User: My target is a deazaflavin-dependent oxidoreductase of the nitroreductase family, from Nocardiaceae: MTIIGRVNHLASTHLAGRARAFSRFHQRRKAQGKGKLLDRFFGAPTFLLTVRGRKSGELRSVPLMLTRRGDDIVVCGSNGGSAKPPPWYLNLRDAGKAAVNVDGAQWEVTARNAEGAERDECWKLLNQTYPHFATYQKLTERVLPVVVLERVPVQH

My starting design is a 63-residue minibinder: MSEEDKRQLKRLAREFAKTASLSVVMPFFFYMEQQGKLEKGLRNPDLLRKKFEKFKKVAEESR

Co-folded model of the target and the binder:
Amino acid sequence: MTIIGRVNHLASTHLAGRARAFSRFHQRRKAQGKGKLLDRFFGAPTFLLTVRGRKSGELRSVPLMLTRRGDDIVVCGSNGGSAKPPPWYLNLRDAGKAAVNVDGAQWEVTARNAEGAERDECWKLLNQTYPHFATYQKLTERVLPVVVLERVPVQH
Amino acid sequence: MSEEDKRQLKRLAREFAKTASLSVVMPFFFYMEQQGKLEKGLRNPDLLRKKFEKFKKVAEESR
Repeated sequence: MTIIGRVNHLASTHLAGRARAFSRFHQRRKAQGKGKLLDRFFGAPTFLLTVRGRKSGELRSVPLMLTRRGDDIVVCGSNGGSAKPPPWYLNLRDAGKAAVNVDGAQWEVTARNAEGAERDECWKLLNQTYPHFATYQKLTERVLPVVVLERVPVQH
Repeated sequence: MSEEDKRQLKRLAREFAKTASLSVVMPFFFYMEQQGKLEKGLRNPDLLRKKFEKFKKVAEESR
């Protein structure tokens, strides 16, 4: 266990935070790794999104925080408040579809941006999962995209 | 990140945790990393302190 891991664990036990979030943060490769930063992001459950790369044509997988809305999944392209959208969002916007893996179950989804009242509802759910989506929105000039992932029915 | 940067991150995390919950401190460091500013800020910690105070204020106003 690294010295950073020990410190982060002690800080977590002193505060109401979670030890897993600190352990993940101090793991430089995980904190700086692409999709792996979201594996257990601040204790929130995650799922795996797989989408075709717009430039390469190759499938790309990224872990994202899991927010459920009925049978749909909702995600936010916050990129941690960065001025630029995350690559997975750009890929998803271009492809219009993806695959999701939730606890080992995999299915196909279509993707669409939420607007108006639907966006407001989804935004509340996202912030219940992770309240700092609202913090990031206030710290960035771009409107963070909210995407609804709708399950594609199995066809025969 | 150098070993000195890791030690500084530890010191600042402990410092910030005295005045905010980890549910604010950890998202702040993630925010700075995603801005591409964490390593530079670790070597200029007064800038991180200033940005953390703004982050706390915005986080509280968002609740």

How does it sit on the target?

Reply: It rests mainly on its second and fourth helices. In helix 2, Leu22 lies against target Leu15, while Met26, Pro27 and Phe30 gather around target Phe42. Binder Tyr31 meets target Tyr136 and Leu139, and binder Gln34 and Gln35 hydrogen-bond to a target loop at Asn79 and Gly81. In helix 4, Phe55, Val58, Glu61 and Ser62 line the target's helical stretch from Ala134 to Leu139.

All structures and binding effects here are computed estimates that experiments would have to confirm.

User: Would one expect Met26→Tyr to bind less well than the parent sequence, meaning the best design so far?

Reply: Yes, weaker binding is predicted. Met26 lies against target Phe42, and with tyrosine the binder has no reliable placement. A rigid ring may fit here less easily than flexible methionine.

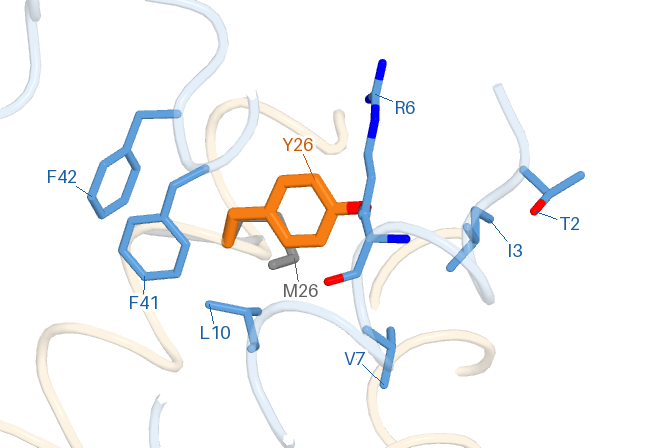
Met26→Tyr, with the old side chain gray, the new one orange and target residues, including Val7, Phe41 and Phe42, blue. Throughout, dashed lines are the polar contacts of just the one model drawn; only those that persist from model to model count as bonds in the text.

User: Should I prioritize Glu33→Asp when choosing which binders to make?

Reply: No, predicted binding falls. Glu33, in helix 2, has no lasting target contact, and the aspartate design's position is uncertain. The charge stays on a shorter side chain, and contacts don't explain the loss.

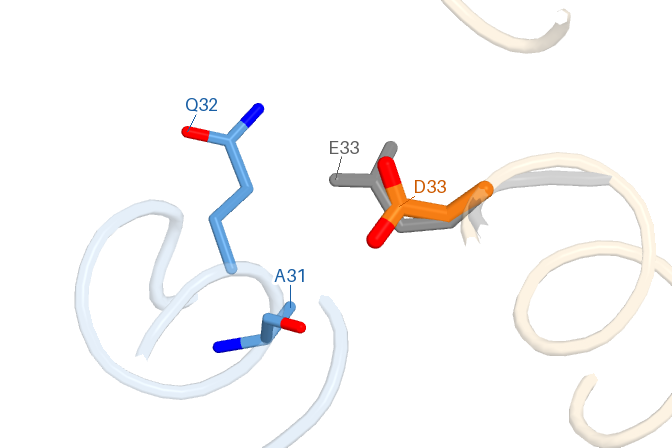
Glu33→Asp laid onto the parent's pose, with target Ala31 and Gln32.

User: Does Lys10→Val improve affinity for the target?

Reply: No, predicted affinity drops. Lys10, in helix 1, only grazes target Val7, and the valine design finds no clear seat. Valine's branching near the backbone may unsettle the helix.

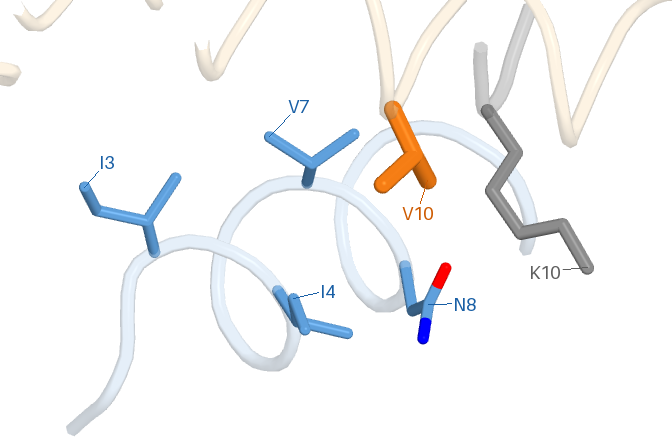
Lys10→Val with target Ile3, Ile4, Val7 and Asn8.

User: Compare Lys6→Tyr with the parent sequence: which binds more tightly?

Reply: Neither; they are predicted to be about equivalent. Lys6, in helix 1, has no regular partner, whereas tyrosine leans on target Arg6. The binder shifts, its Met1 reaching target Ile3 and Arg6 and its Glu3 forming a salt bridge with that arginine. These additions bring no evident gain, so lysine stays.

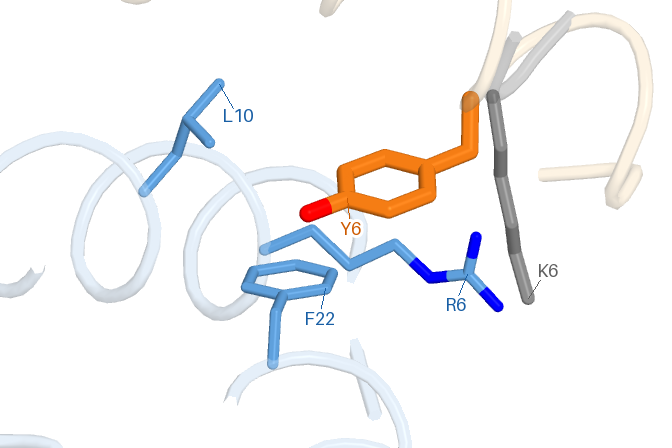
Lys6→Tyr, with the old binder laid onto the new pose, and target Arg6, Leu10 and Phe22.

User: State how Glu33→Tyr alters the interaction.

Reply: The modelled interaction is greatly diminished. A bulky aromatic replaces an acid with no steady partner, and the complex becomes poorly defined. No lost glutamate contact accounts for that.

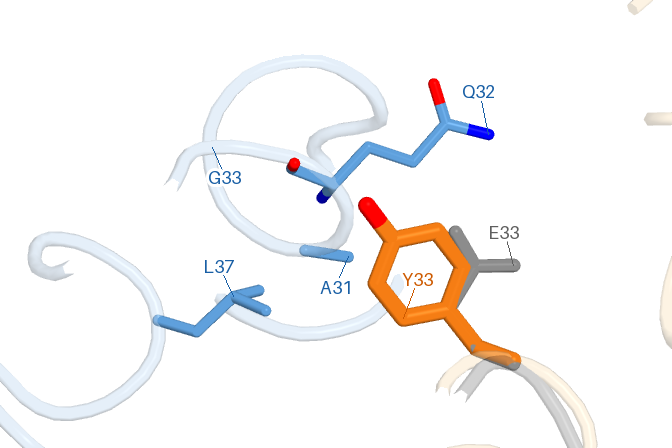
Glu33→Tyr laid onto the parent's pose, with target Ala31, Gln32 and Leu37.

User: Would you expect Leu22→Ile to weaken binding?

Reply: Yes, weaker binding is expected. Leu22 touches target Leu15, while the isoleucine design cannot be placed with confidence. The two side chains are alike in size and hydrophobicity, which suggests that the branch position matters.

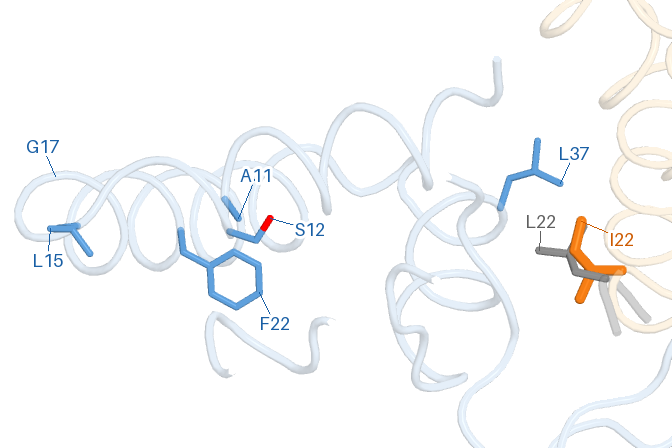
Leu22→Ile with target Ala11, Leu15 and Phe22.

User: Is Phe55→Ala one to prioritize?

Reply: No, predicted binding falls sharply. Phe55 reaches from helix 4 across target Thr135, Tyr136 and Leu139. With alanine no convincing arrangement emerges, probably because a methyl group cannot cover the surface that the ring buries.

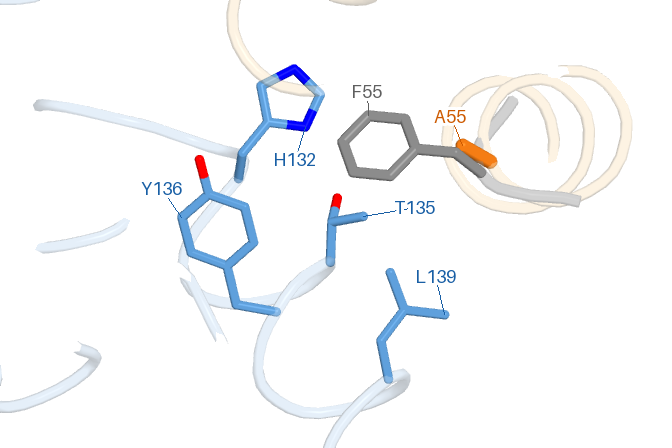
Phe55→Ala laid onto the parent's pose, with target Thr135, Tyr136 and Leu139.

User: Tell me whether Gln35→Leu improves affinity.

Reply: No, computed affinity drops. Gln35 hydrogen-bonds to the backbone of target Gly81, and the leucine design has no settled binding mode. A nonpolar side chain may be a poor neighbour for the loop's polar groups.

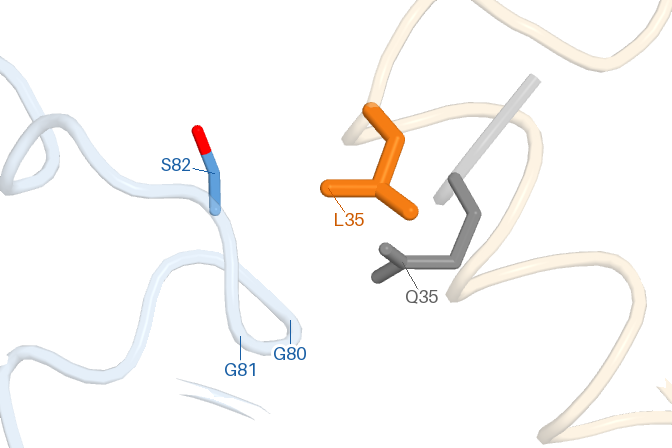
Gln35→Leu with target Gly80, Gly81 and Ser82.

User: Which binds more tightly, Gln35→Tyr or the parent sequence?

Reply: The parent sequence, by a wide predicted margin. Tyrosine can form hydrogen bonds, as glutamine does with target Gly81, yet it leaves the binder's placement unresolved. Its ring may be too bulky beside this loop.

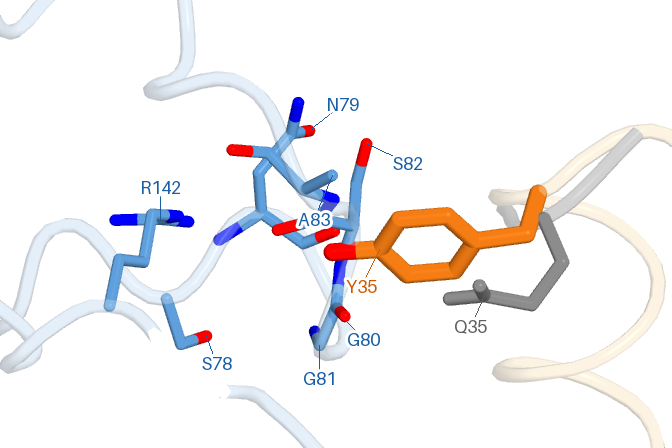
Gln35→Tyr laid onto the parent's pose, with target Ser78 through Ala83 and Arg142.

User: How does Met26→Phe alter the interaction?

Reply: The predicted interaction is diminished. Methionine's contact with target Phe42 gives way to an uncertain complex. Since phenylalanine and tyrosine both lose ground, the ring's shape is a likelier cause than tyrosine's hydroxyl.

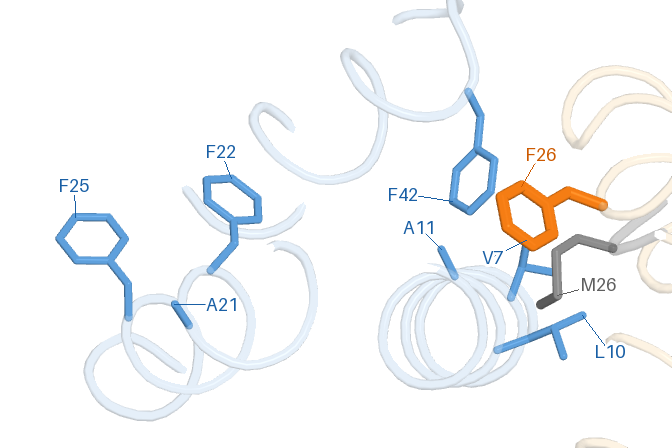
Met26→Phe with target Val7, Phe22, Phe25 and Phe42.

User: Is weaker binding expected from Tyr31→Leu?

Reply: Yes, much weaker binding is predicted. Tyr31 shares target Tyr136 and Leu139 with binder Phe55, and the leucine design has no dependable pose. Hydrophobicity alone seems insufficient; this patch may need the reach and flat face of a ring.

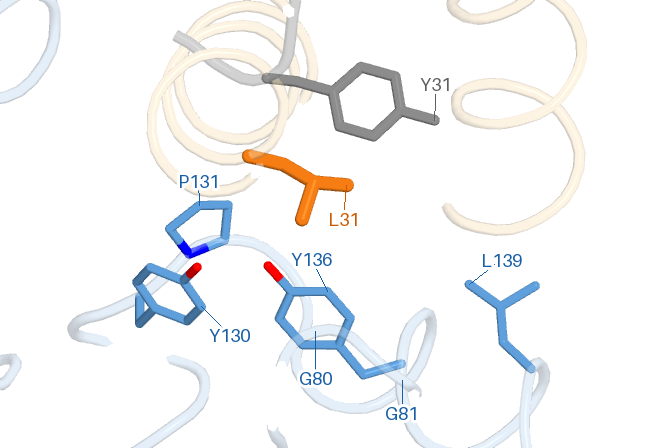
Tyr31→Leu with target Tyr130, Tyr136 and Leu139.

User: Should I prioritize Glu33→Lys?

Reply: Yes, predicted binding rises greatly, and this design becomes the parent sequence. The binder shifts, but lysine, like glutamate, holds no steady target contact, so direct contacts don't explain the gain. Reversing the charge might improve longer-range electrostatics or interactions within the binder, in a way that aspartate and tyrosine cannot.

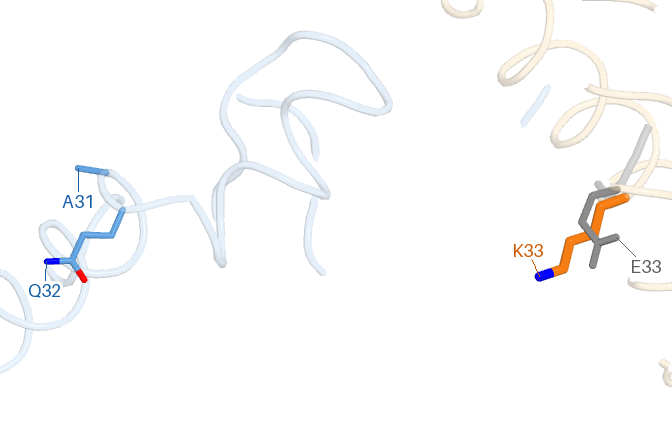
Glu33→Lys with target Ala31 and Gln32.

User: Does adding Gln35→Asn improve affinity?

Reply: Yes, predicted affinity improves, and Asn35 joins Lys33 in the parent sequence. The binder repositions, trading the hydrogen bond to target Gly81 for contact with target Ser82. That bond therefore looks dispensable. Taken with leucine and tyrosine, though those lack Lys33, this suggests that a compact polar side chain suits the position.

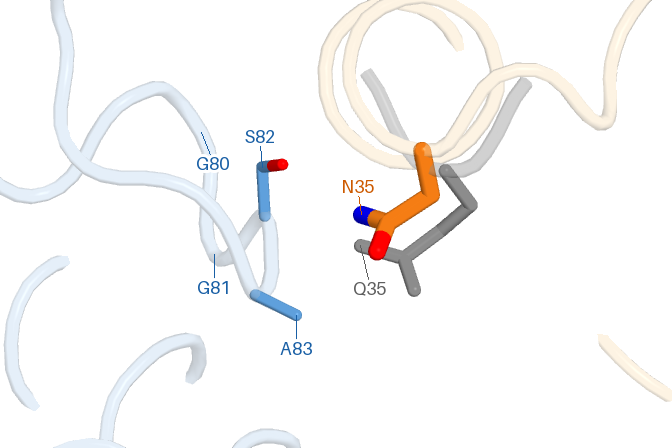
Gln35→Asn, with the old binder laid onto the new pose, and target Gly80 through Ala83.

User: Compare Ala59→Asp with this parent sequence: which binds more tightly?

Reply: The parent sequence is predicted to. Ala59, in helix 4, just brushes target His132 and Thr135. Aspartate hydrogen-bonds to both and presses against the threonine as the binder moves. Those bonds may not repay the cost of stripping water from a charged group.

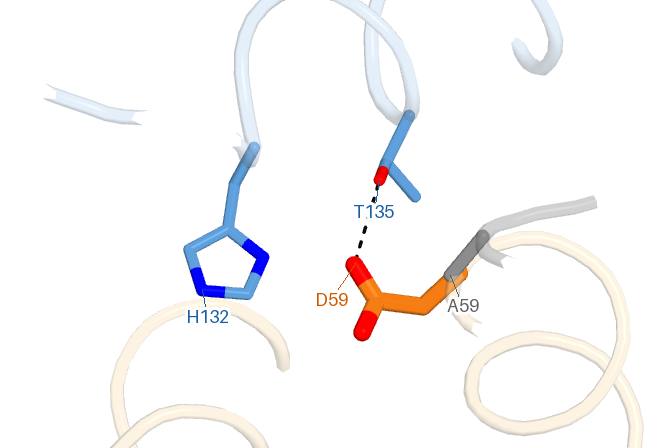
Ala59→Asp with target His132 and Thr135.

User: State how Leu9→His alters the interaction.

Reply: The computed interaction is essentially unaltered, so leucine stays. Leu9, in helix 1, skims target Ile4, while histidine has no persistent contact in the shifted complex. That light touch probably contributes little.

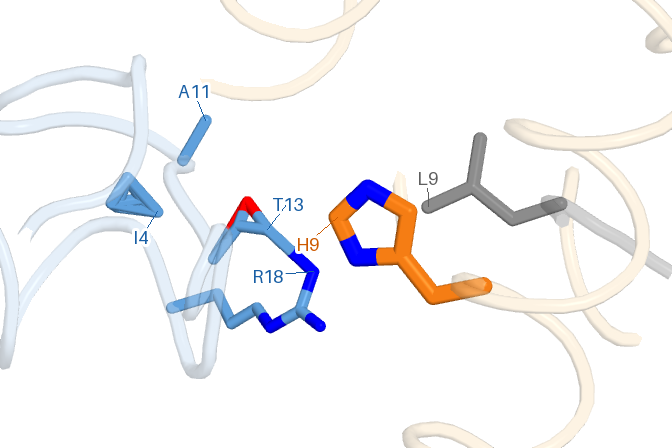
Leu9→His with target Ile4, Ala11, Thr13 and Arg18.

User: Would you expect Ala13→Leu to bind less well than the parent sequence?

Reply: No, comparable binding is expected, and alanine is retained. The pose changes, but neither residue at this helix 1 position steadily engages the target, so the extra hydrophobic surface appears to go unused.

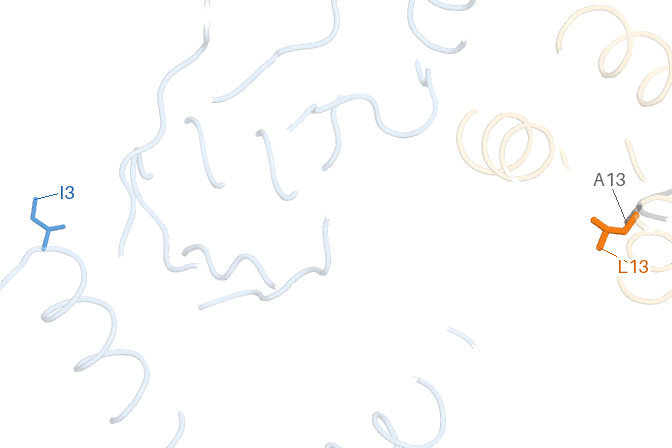
Ala13→Leu with target Ile3.

User: Does Gln34→Gly deserve priority?

Reply: No, predicted binding falls steeply. In the parent sequence, Gln34 hydrogen-bonds to target Asn79, lies against it and Gly80, and makes a backbone hydrogen bond with Ser82 in the same loop. With glycine the binder moves, keeping only faint contact here with target Asn79 and Ser82. Losing the amide probably removes an anchor, and glycine may also loosen helix 2.

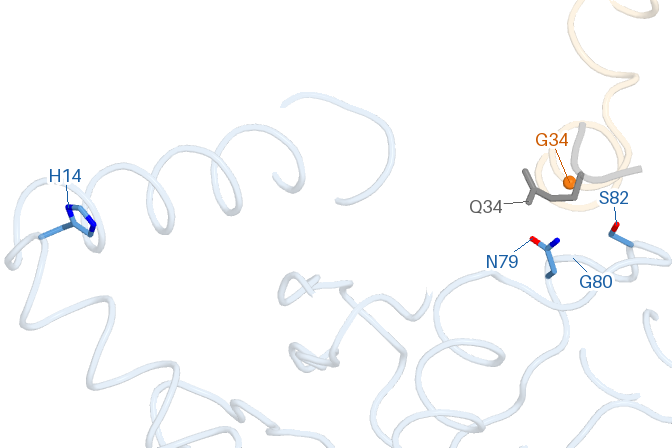
Gln34→Gly with target Asn79, Gly80 and Ser82.

User: Tell me whether Pro27→Ala improves affinity.

Reply: Yes, modelled affinity improves, and Ala27 enters the parent sequence. Proline sits against target Tyr130 and His132; alanine keeps the histidine contact and adds a backbone hydrogen bond with target Tyr136. As the binder resettles, its Ser23 gains a hydrogen bond to target His132 and its Val24 nestles against that residue. Alanine restores the backbone NH that proline lacks, which may let helix 2 seat more favorably.

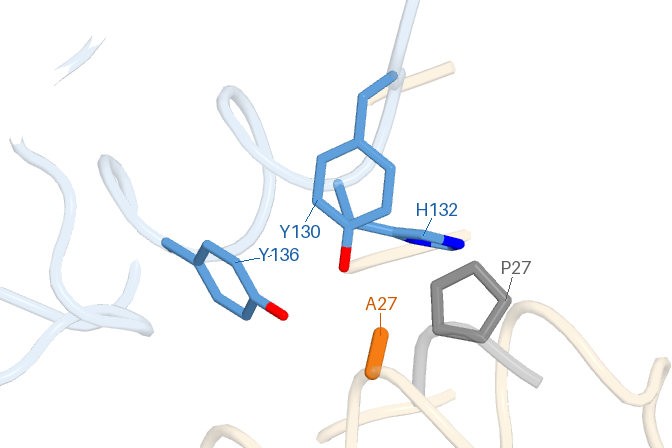
Pro27→Ala with target Tyr130, His132 and Tyr136.

User: Which binds more tightly, Phe30→Leu or the parent sequence?

Reply: The parent sequence does, according to the prediction. Phe30 now spans target Val7 and Gly80, whereas leucine reaches only the glycine. The binder shifts and its Tyr31 picks up target Gly81, apparently too little compensation. The larger ring seems better able to bridge the target's helix and loop.

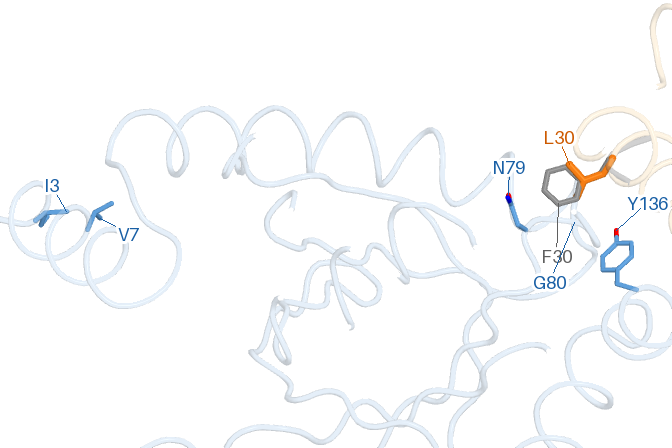
Phe30→Leu with target Val7, Asn79, Gly80 and Tyr136.

User: Which design is best overall?

Reply: Pro27→Ala + Glu33→Lys + Gln35→Asn, which has a confidently modelled interface and is predicted to bind far better than the start. Its sequence is: MSEEDKRQLKRLAREFAKTASLSVVMAFFFYMKQNGKLEKGLRNPDLLRKKFEKFKKVAEESR

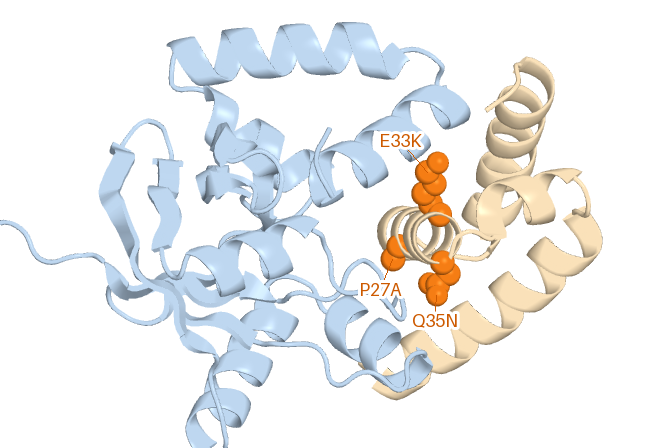
The whole final complex, with the target pale blue, the binder pale orange and binder Ala27, Lys33 and Asn35 as orange spheres.

User: What does this target want from a binder?

Reply: The predictions favor aromatic rings at binder positions 31 and 55, covering target Tyr136 and Leu139, with binder Val58 alongside. They also favor Phe30 bridging target Val7 and Gly80, flexible Met26 against that same valine, and leucine over isoleucine at binder position 22.

Polar contacts border this core: binder Gln34 holds the target's Asn79 loop, binder Ser23 bonds to target His132, and binder Glu61 and Ser62 engage target Lys138, though of these only Gln34 is probed by mutation. The binder is predicted to do best with alanine at 27, lysine at 33 and asparagine at 35, even though the last two have no steady target contact in the final complex.

The predictions argue against shrinking the binder's interface aromatics, removing its Gln34 side chain, placing rings at 26, 33 or 35, or using leucine at 35 or aspartate at 33 or 59. The helix 1 mutations offer no predicted gain, and added contacts alone are no assurance of a better design.